Scientist: The target is a head-tail adaptor protein from Brevundimonas, or possibly one domain of it. The site is a patch of loops and neighbouring strands.

Target sequence: MDPGEFNKLIDLVRPTGTGRDAAGAPVQTSQLVARVWAKVAFPGGKEFLANSGTDTSRRGVFRIYPRPVDLSMKIMFDGSDWDIQDVRPFDDVVELHAVTQQVPGPQ

Starting minibinder, 77 residues: SKEIRLMRAIFAFIAKKSEEELRKIPRKKAAEELRKLAKENGLSEKELRRVAKKQRELYKKGRNSAVHLFDAVLDDN

A model of the two together, with the target as the first chain:
Amino acid sequence: MDPGEFNKLIDLVRPTGTGRDAAGAPVQTSQLVARVWAKVAFPGGKEFLANSGTDTSRRGVFRIYPRPVDLSMKIMFDGSDWDIQDVRPFDDVVELHAVTQQVPGPQ
Amino acid sequence: SKEIRLMRAIFAFIAKKSEEELRKIPRKKAAEELRKLAKENGLSEKELRRVAKKQRELYKKGRNSAVHLFDAVLDDN
Repeated sequence: MDPGEFNKLIDLVRPTGTGRDAAGAPVQTSQLVARVWAKVAFPGGKEFLANSGTDTSRRGVFRIYPRPVDLSMKIMFDGSDWDIQDVRPFDDVVELHAVTQQVPGPQ
Repeated sequence: SKEIRLMRAIFAFIAKKSEEELRKIPRKKAAEELRKLAKENGLSEKELRRVAKKQRELYKKGRNSAVHLFDAVLDDN
């Protein structure tokens, strides 16, 4: 596919606890599923995706070599949790389409 | 193509299993399952081995715990 190198290290994790506090606020913990190399791209607007007013989501496409991934997993990359929206297997890679909300809205 | 169908069938089989479950699959059962999937998708033993060689290399690069499944077919001759 893209001839560039898989040169970004990512963690595939699975939230392990439904974490909860007395107020109902979620507290998440995660278990490492695998640490793999990925080719990362940020399609469209590159930096930010407006999502619901003040927060801006960032979309990423993570290409990894074939391995199991399901939608219960998240990607830890670049200091953020990325929520996997779609898993697209191909002949020689799996594409993970994911979003993060690490980017505050302003300009 | 029937090779792509087999590749997808193999991936579907492993994608439902945890890393531990994949590592625990005995070699004999791995060979039986891969041969079963090949027959279900119309591939000969020779064609299965060709796909297995290819998938083994890709799965190694993905740190996929199912790599040894392909060894079960390739080492069995």

How do they meet?

Colleague: Binder helices 1 and 4 supply most contacts, facing the target's Y65 to P68 loop, nonpolar P89 and V94, and acidic D91 and D92. All structures and binding outcomes here are predictions, with no measurements behind them.

Scientist: The start is our running best. What do F11Y and N64P do in round 1?

Colleague: Predicted affinity decreases. F11, on helix 1, lies against target P66, R67, P89 and V94, while N64, on helix 5, hydrogen-bonds to the P66 backbone. Proline cannot donate that bond, a possible cause, though the variant has no reliable pose.

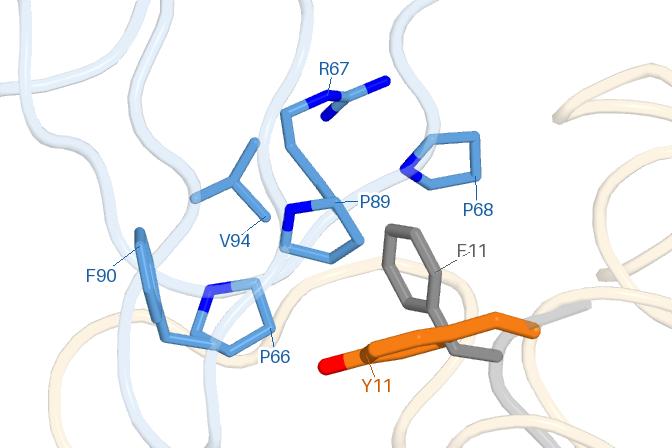
F11Y overlaid on the earlier pose near target P89 and V94, with the old side chain gray, the new orange and target residues blue. Dashes in these pictures mark polar contacts in a single prediction; the discussion ignores those that don't recur across predictions.

Scientist: And E19M with L58F?

Colleague: Computed binding goes down. Methionine cannot keep helix 2's salt bridge to target R67, and phenylalanine on helix 4 may crowd target Y65, P66 and D92, where leucine fits. The new contacts are uncertain.

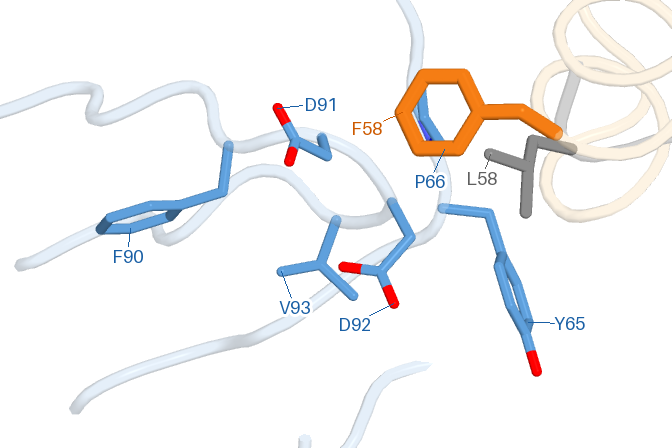
L58F overlaid near target Y65, P66 and D92.

Scientist: What about I14F and K61Y?

Colleague: They decrease predicted affinity. I14, on helix 1, touches target P68, and K61, on helix 4, rests against target Y65. Rings may be too bulky here, but the variant cannot be placed confidently.

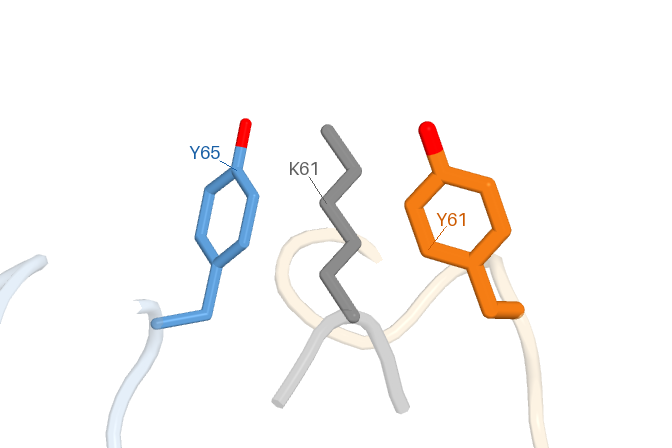
K61Y overlaid beside target Y65.

Scientist: Round 4 pairs M7H with R63W.

Colleague: Computed binding goes down. M7, on helix 1, meets target D91; loop residue R63 touches target V36 and bonds through its backbone to R67. Stiff rings may replace these flexible chains poorly, though no dependable pose emerges.

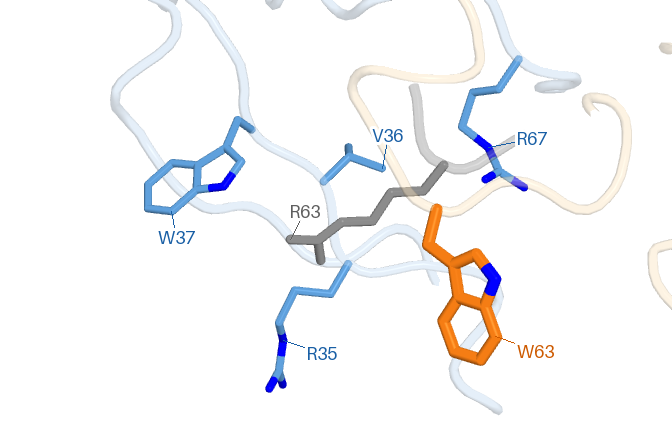
R63W overlaid near target V36 and R67.

Scientist: How do F11Y and A15M fare?

Colleague: Predicted affinity is about unchanged, so neither is kept. Tyrosine trades contact with target P66 for a hydrogen bond to the R67 backbone. Further along helix 1, methionine settles against target P68, which alanine only grazes. Added contacts need not bring a gain.

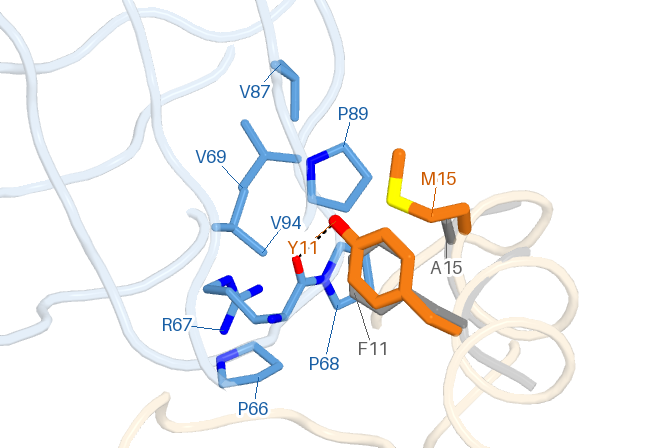
F11Y and A15M near target R67, P68 and P89.

Scientist: E19D and Y59W?

Colleague: With these, computed binding goes down. The shorter aspartate may struggle to reach target R67, and tryptophan may not fit where Y59, on helix 4, meets target P66. The pose is unresolved.

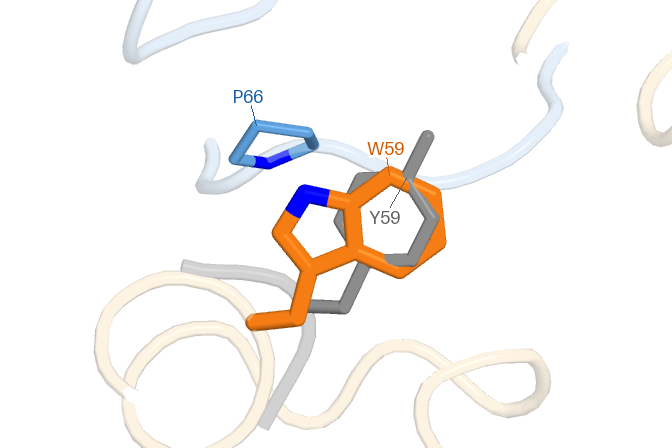
Y59W overlaid beside target P66.

Scientist: What if F11Y comes with S65P?

Colleague: Predicted affinity decreases, leaving no trustworthy pose. Binder S65 has no stable target contact, but proline could distort helix 5. Tyrosine's neutral showing alongside A15M casts suspicion on proline without isolating it.

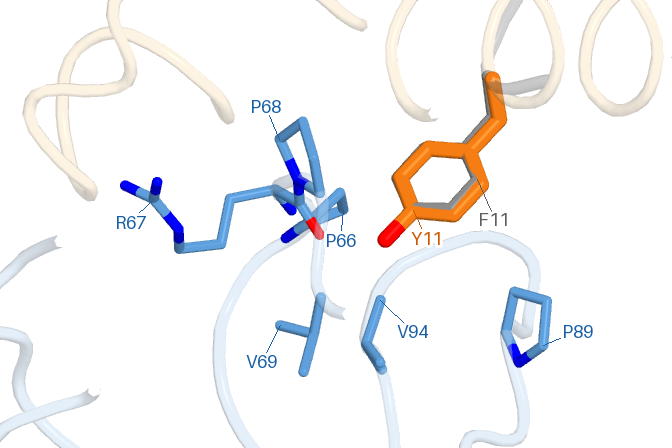
F11Y overlaid near target R67, P89 and V94.

Scientist: Round 8 brings L58M and G62W.

Colleague: Computed binding goes down. Both sit on helix 4, where the G62 backbone hydrogen-bonds to target R67. Tryptophan could block that close approach, and methionine could loosen leucine's packing, though the new geometry is unclear.

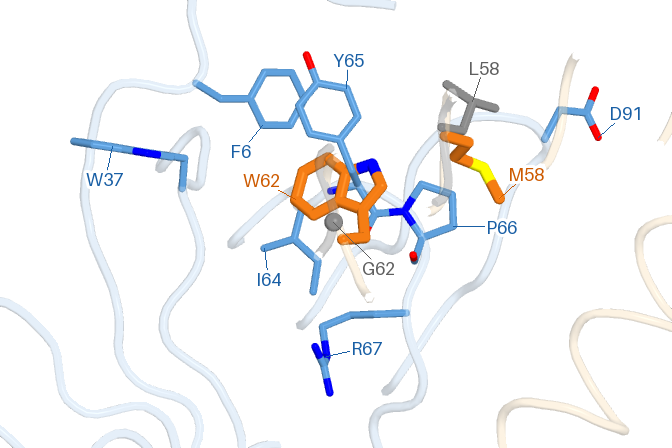
G62W and L58M overlaid near target Y65, P66 and R67.

Scientist: And K61N with N64G?

Colleague: Predicted affinity decreases. Asparagine offers target Y65 less nonpolar surface than lysine, and glycine has no side chain to bond with target P66. Without a reliable pose, either explanation is tentative.

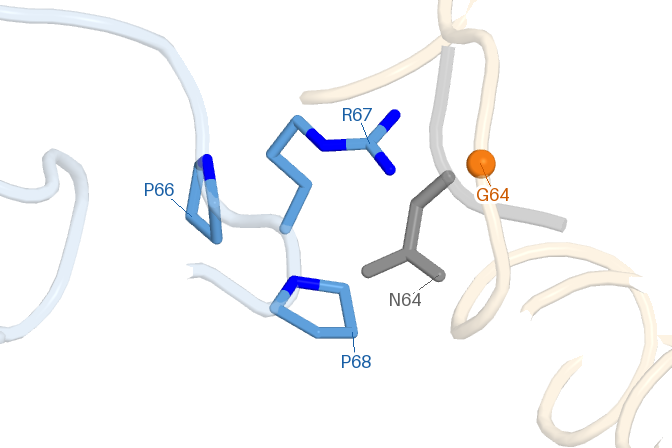
N64G overlaid near target P66 and R67.

Scientist: What follows from K61E and R63M?

Colleague: Computed binding goes down, and placement is uncertain. The binder loses positive charges beside target Y65 and V36, but neither forms a salt bridge, so the contacts offer no clear explanation.

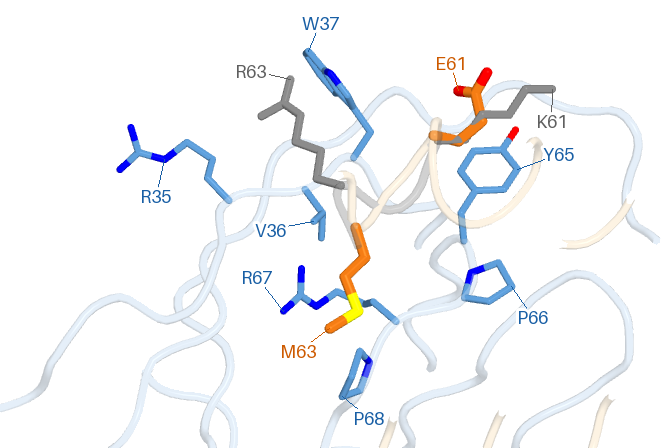
R63M and K61E overlaid near target V36 and Y65.

Scientist: R8K and L22K?

Colleague: Predicted affinity decreases. R8, on helix 1, has no persistent contact here, and L22, on helix 2, only brushes target P68. Those contacts don't explain it, and the variant lacks a dependable pose.

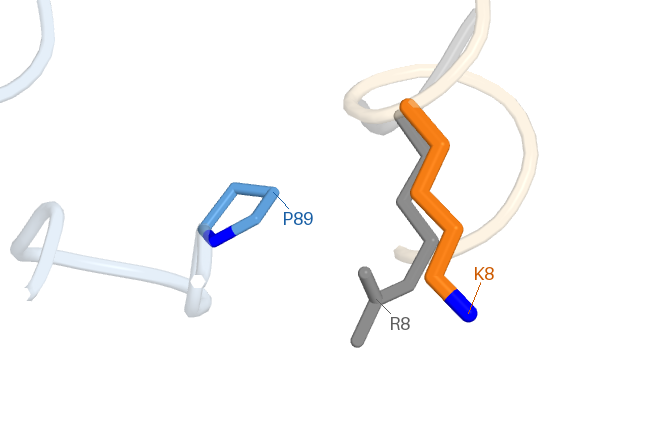
R8K overlaid near target P89.

Scientist: Round 12 combines G62A and N64P.

Colleague: Computed binding goes down, so the start remains the running best. Alanine adds bulk near target R67, and proline removes the amide that bonds to target P66. Either might explain why no clear pose emerges.

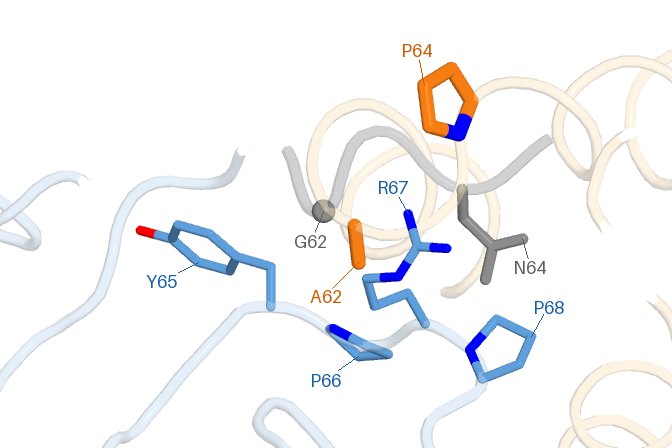
G62A and N64P overlaid near target P66 and R67.

Scientist: How about I4S and S65A?

Colleague: Predicted affinity increases, and both enter the running best. On helix 1, isoleucine merely rests against target D91, whereas serine hydrogen-bonds to it, plausibly a better match for a carboxylate. Binder position 65 still has no lasting contact, but alanine may steady helix 5, so the credit cannot be divided.

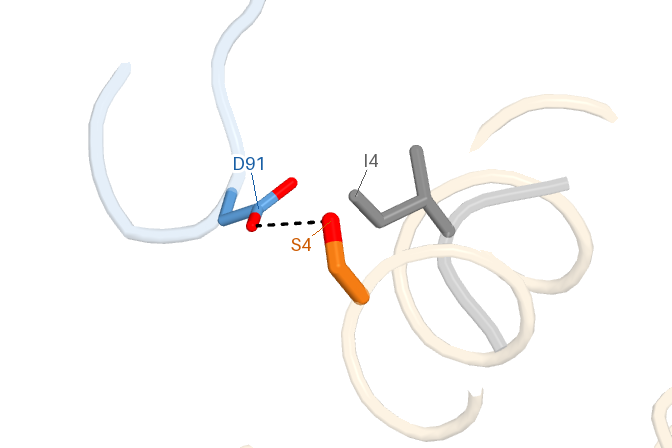
I4S beside target D91.

Scientist: On that background, M7K and R63Y?

Colleague: Computed binding goes up sharply, and both are carried forward. Lysine keeps methionine's contact with target D91 and adds a salt bridge to D92, complementing that acidic loop. Tyrosine gives up arginine's V36 contact and hydrogen bonds to target R35 and R67, instead lying against R67 and P68. The gain comes despite F11 losing its contact with target P66, N64 its hydrogen bond there, and E19 its salt bridge.

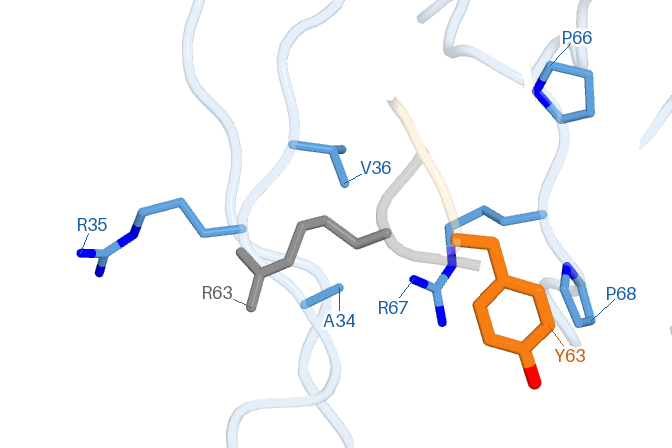
R63Y near target V36, R67 and P68.

Scientist: What do R8G and L58V do?

Colleague: Predicted affinity decreases steeply. In the running best, R8 forms a salt bridge with target D91, which glycine loses. The shorter valine keeps target P66 and D92 but no longer reaches Y65. The G62 backbone bond to target R67 also disappears.

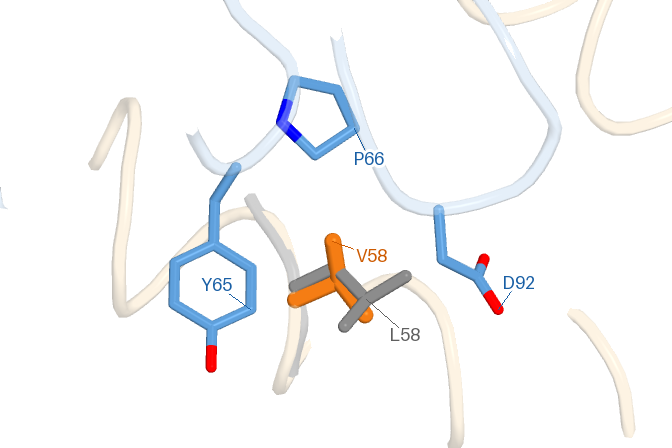
L58V near target Y65, P66 and D92.

Scientist: Round 16 has K7R and Y63E.

Colleague: Computed binding goes far down. Arginine bridges to target D91 as well as D92. Glutamate abandons tyrosine's packing for target V36 and a backbone bond to R67, and the contacts F11, E19 and N64 lost in round 14 return. That suggests the ring matters more than those contacts, although K7R could share the blame.

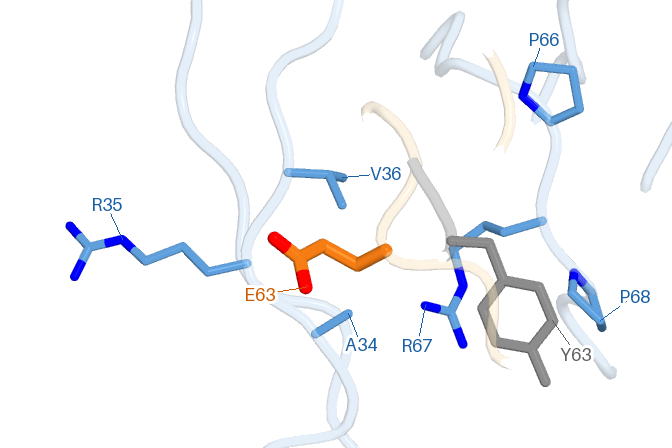
Y63E near target V36, R67 and P68.

Scientist: And K7N with K61F?

Colleague: There is a large decrease in predicted affinity. Asparagine hydrogen-bonds to target D91 but loses the D92 salt bridge, while phenylalanine touches target Y65 as lysine does. Binder Q55 gains a bond to the D91 backbone, and G62 loses its bond to target R67. The missing charge is a plausible contributor.

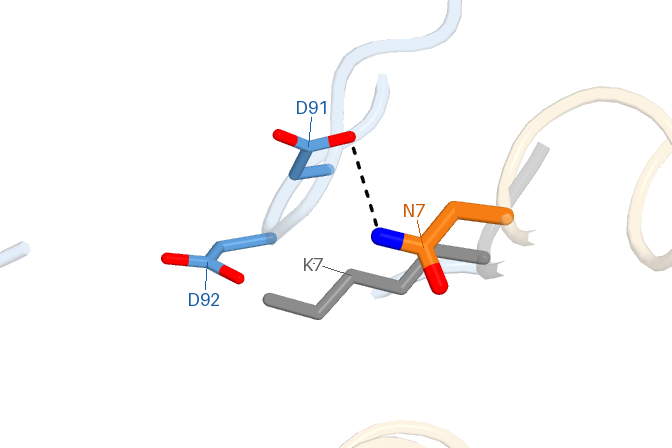
K7N beside target D91 and D92.

Scientist: L58M and G62F?

Colleague: Computed binding goes down heavily, with no convincing pose. As in round 8, a ring replacing glycine may obstruct the approach to target R67, but L58M accompanies it both times.

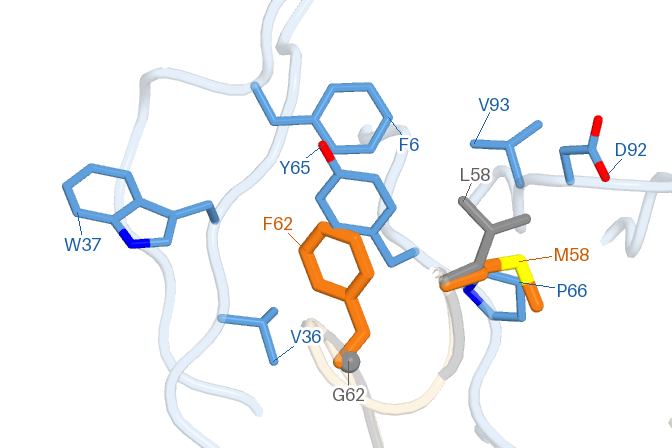
L58M and G62F overlaid near target Y65 and P66.

Scientist: What about K61Q and G62Q?

Colleague: Predicted affinity decreases greatly. Q61 still touches target Y65. Q62 reaches target V36 and Y65 and bonds to the W37 backbone, while F11 gains target P68. Position 62's backbone bond to target R67 is gone, however, and the additions apparently don't compensate.

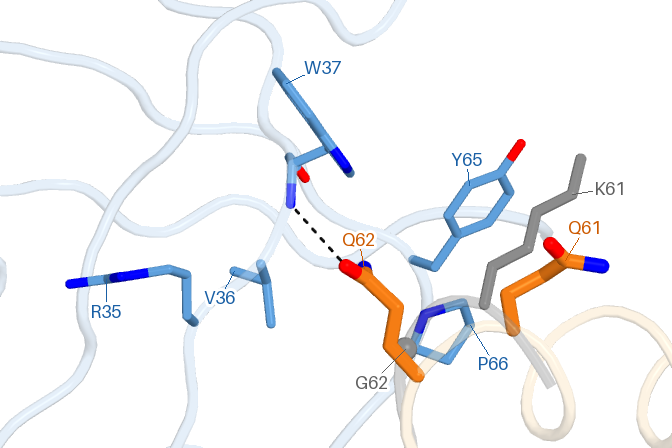
G62Q and K61Q near target V36, W37 and Y65.

Scientist: Which design comes out best overall?

Colleague: The one from round 14, carrying I4S, M7K, R63Y and S65A. Its predicted affinity is far above the start's, and its interface is modelled confidently.

Its sequence: SKESRLKRAIFAFIAKKSEEELRKIPRKKAAEELRKLAKENGLSEKELRRVAKKQRELYKKGYNAAVHLFDAVLDDN

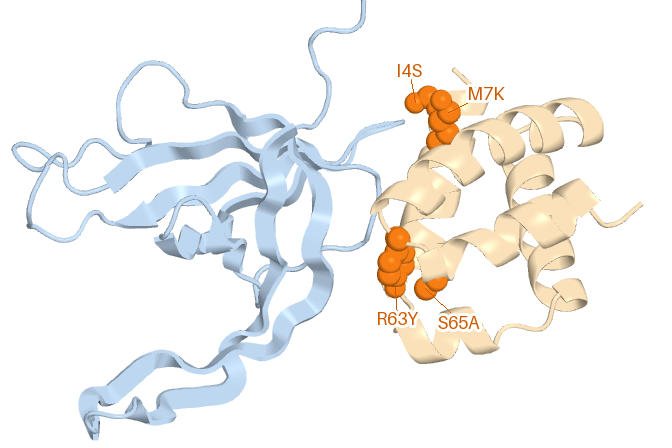
The final complex, with the target pale blue, the binder pale orange and side chains that differ from the start as orange spheres.

Scientist: So what does this target want from a binder?

Colleague: The predictions favor polar and positive side chains facing target D91 and D92: serine at binder position 4, lysine at 7 and arginine at 8. They also favor nonpolar packing, with F11 against target R67, P89 and V94, I14 against P68, and L58, Y59 and the stem of K61 around target Y65 and P66. Glycine at 62 bonds through its backbone to target R67, and tyrosine at 63 covers R67 and P68.

They disfavor enlarging G62, shortening L58, removing the charges at 7 or 8, and placing glutamate at 63 or proline at binder positions 64 or 65. Because the mutations all come in pairs, each single-position preference remains an inference.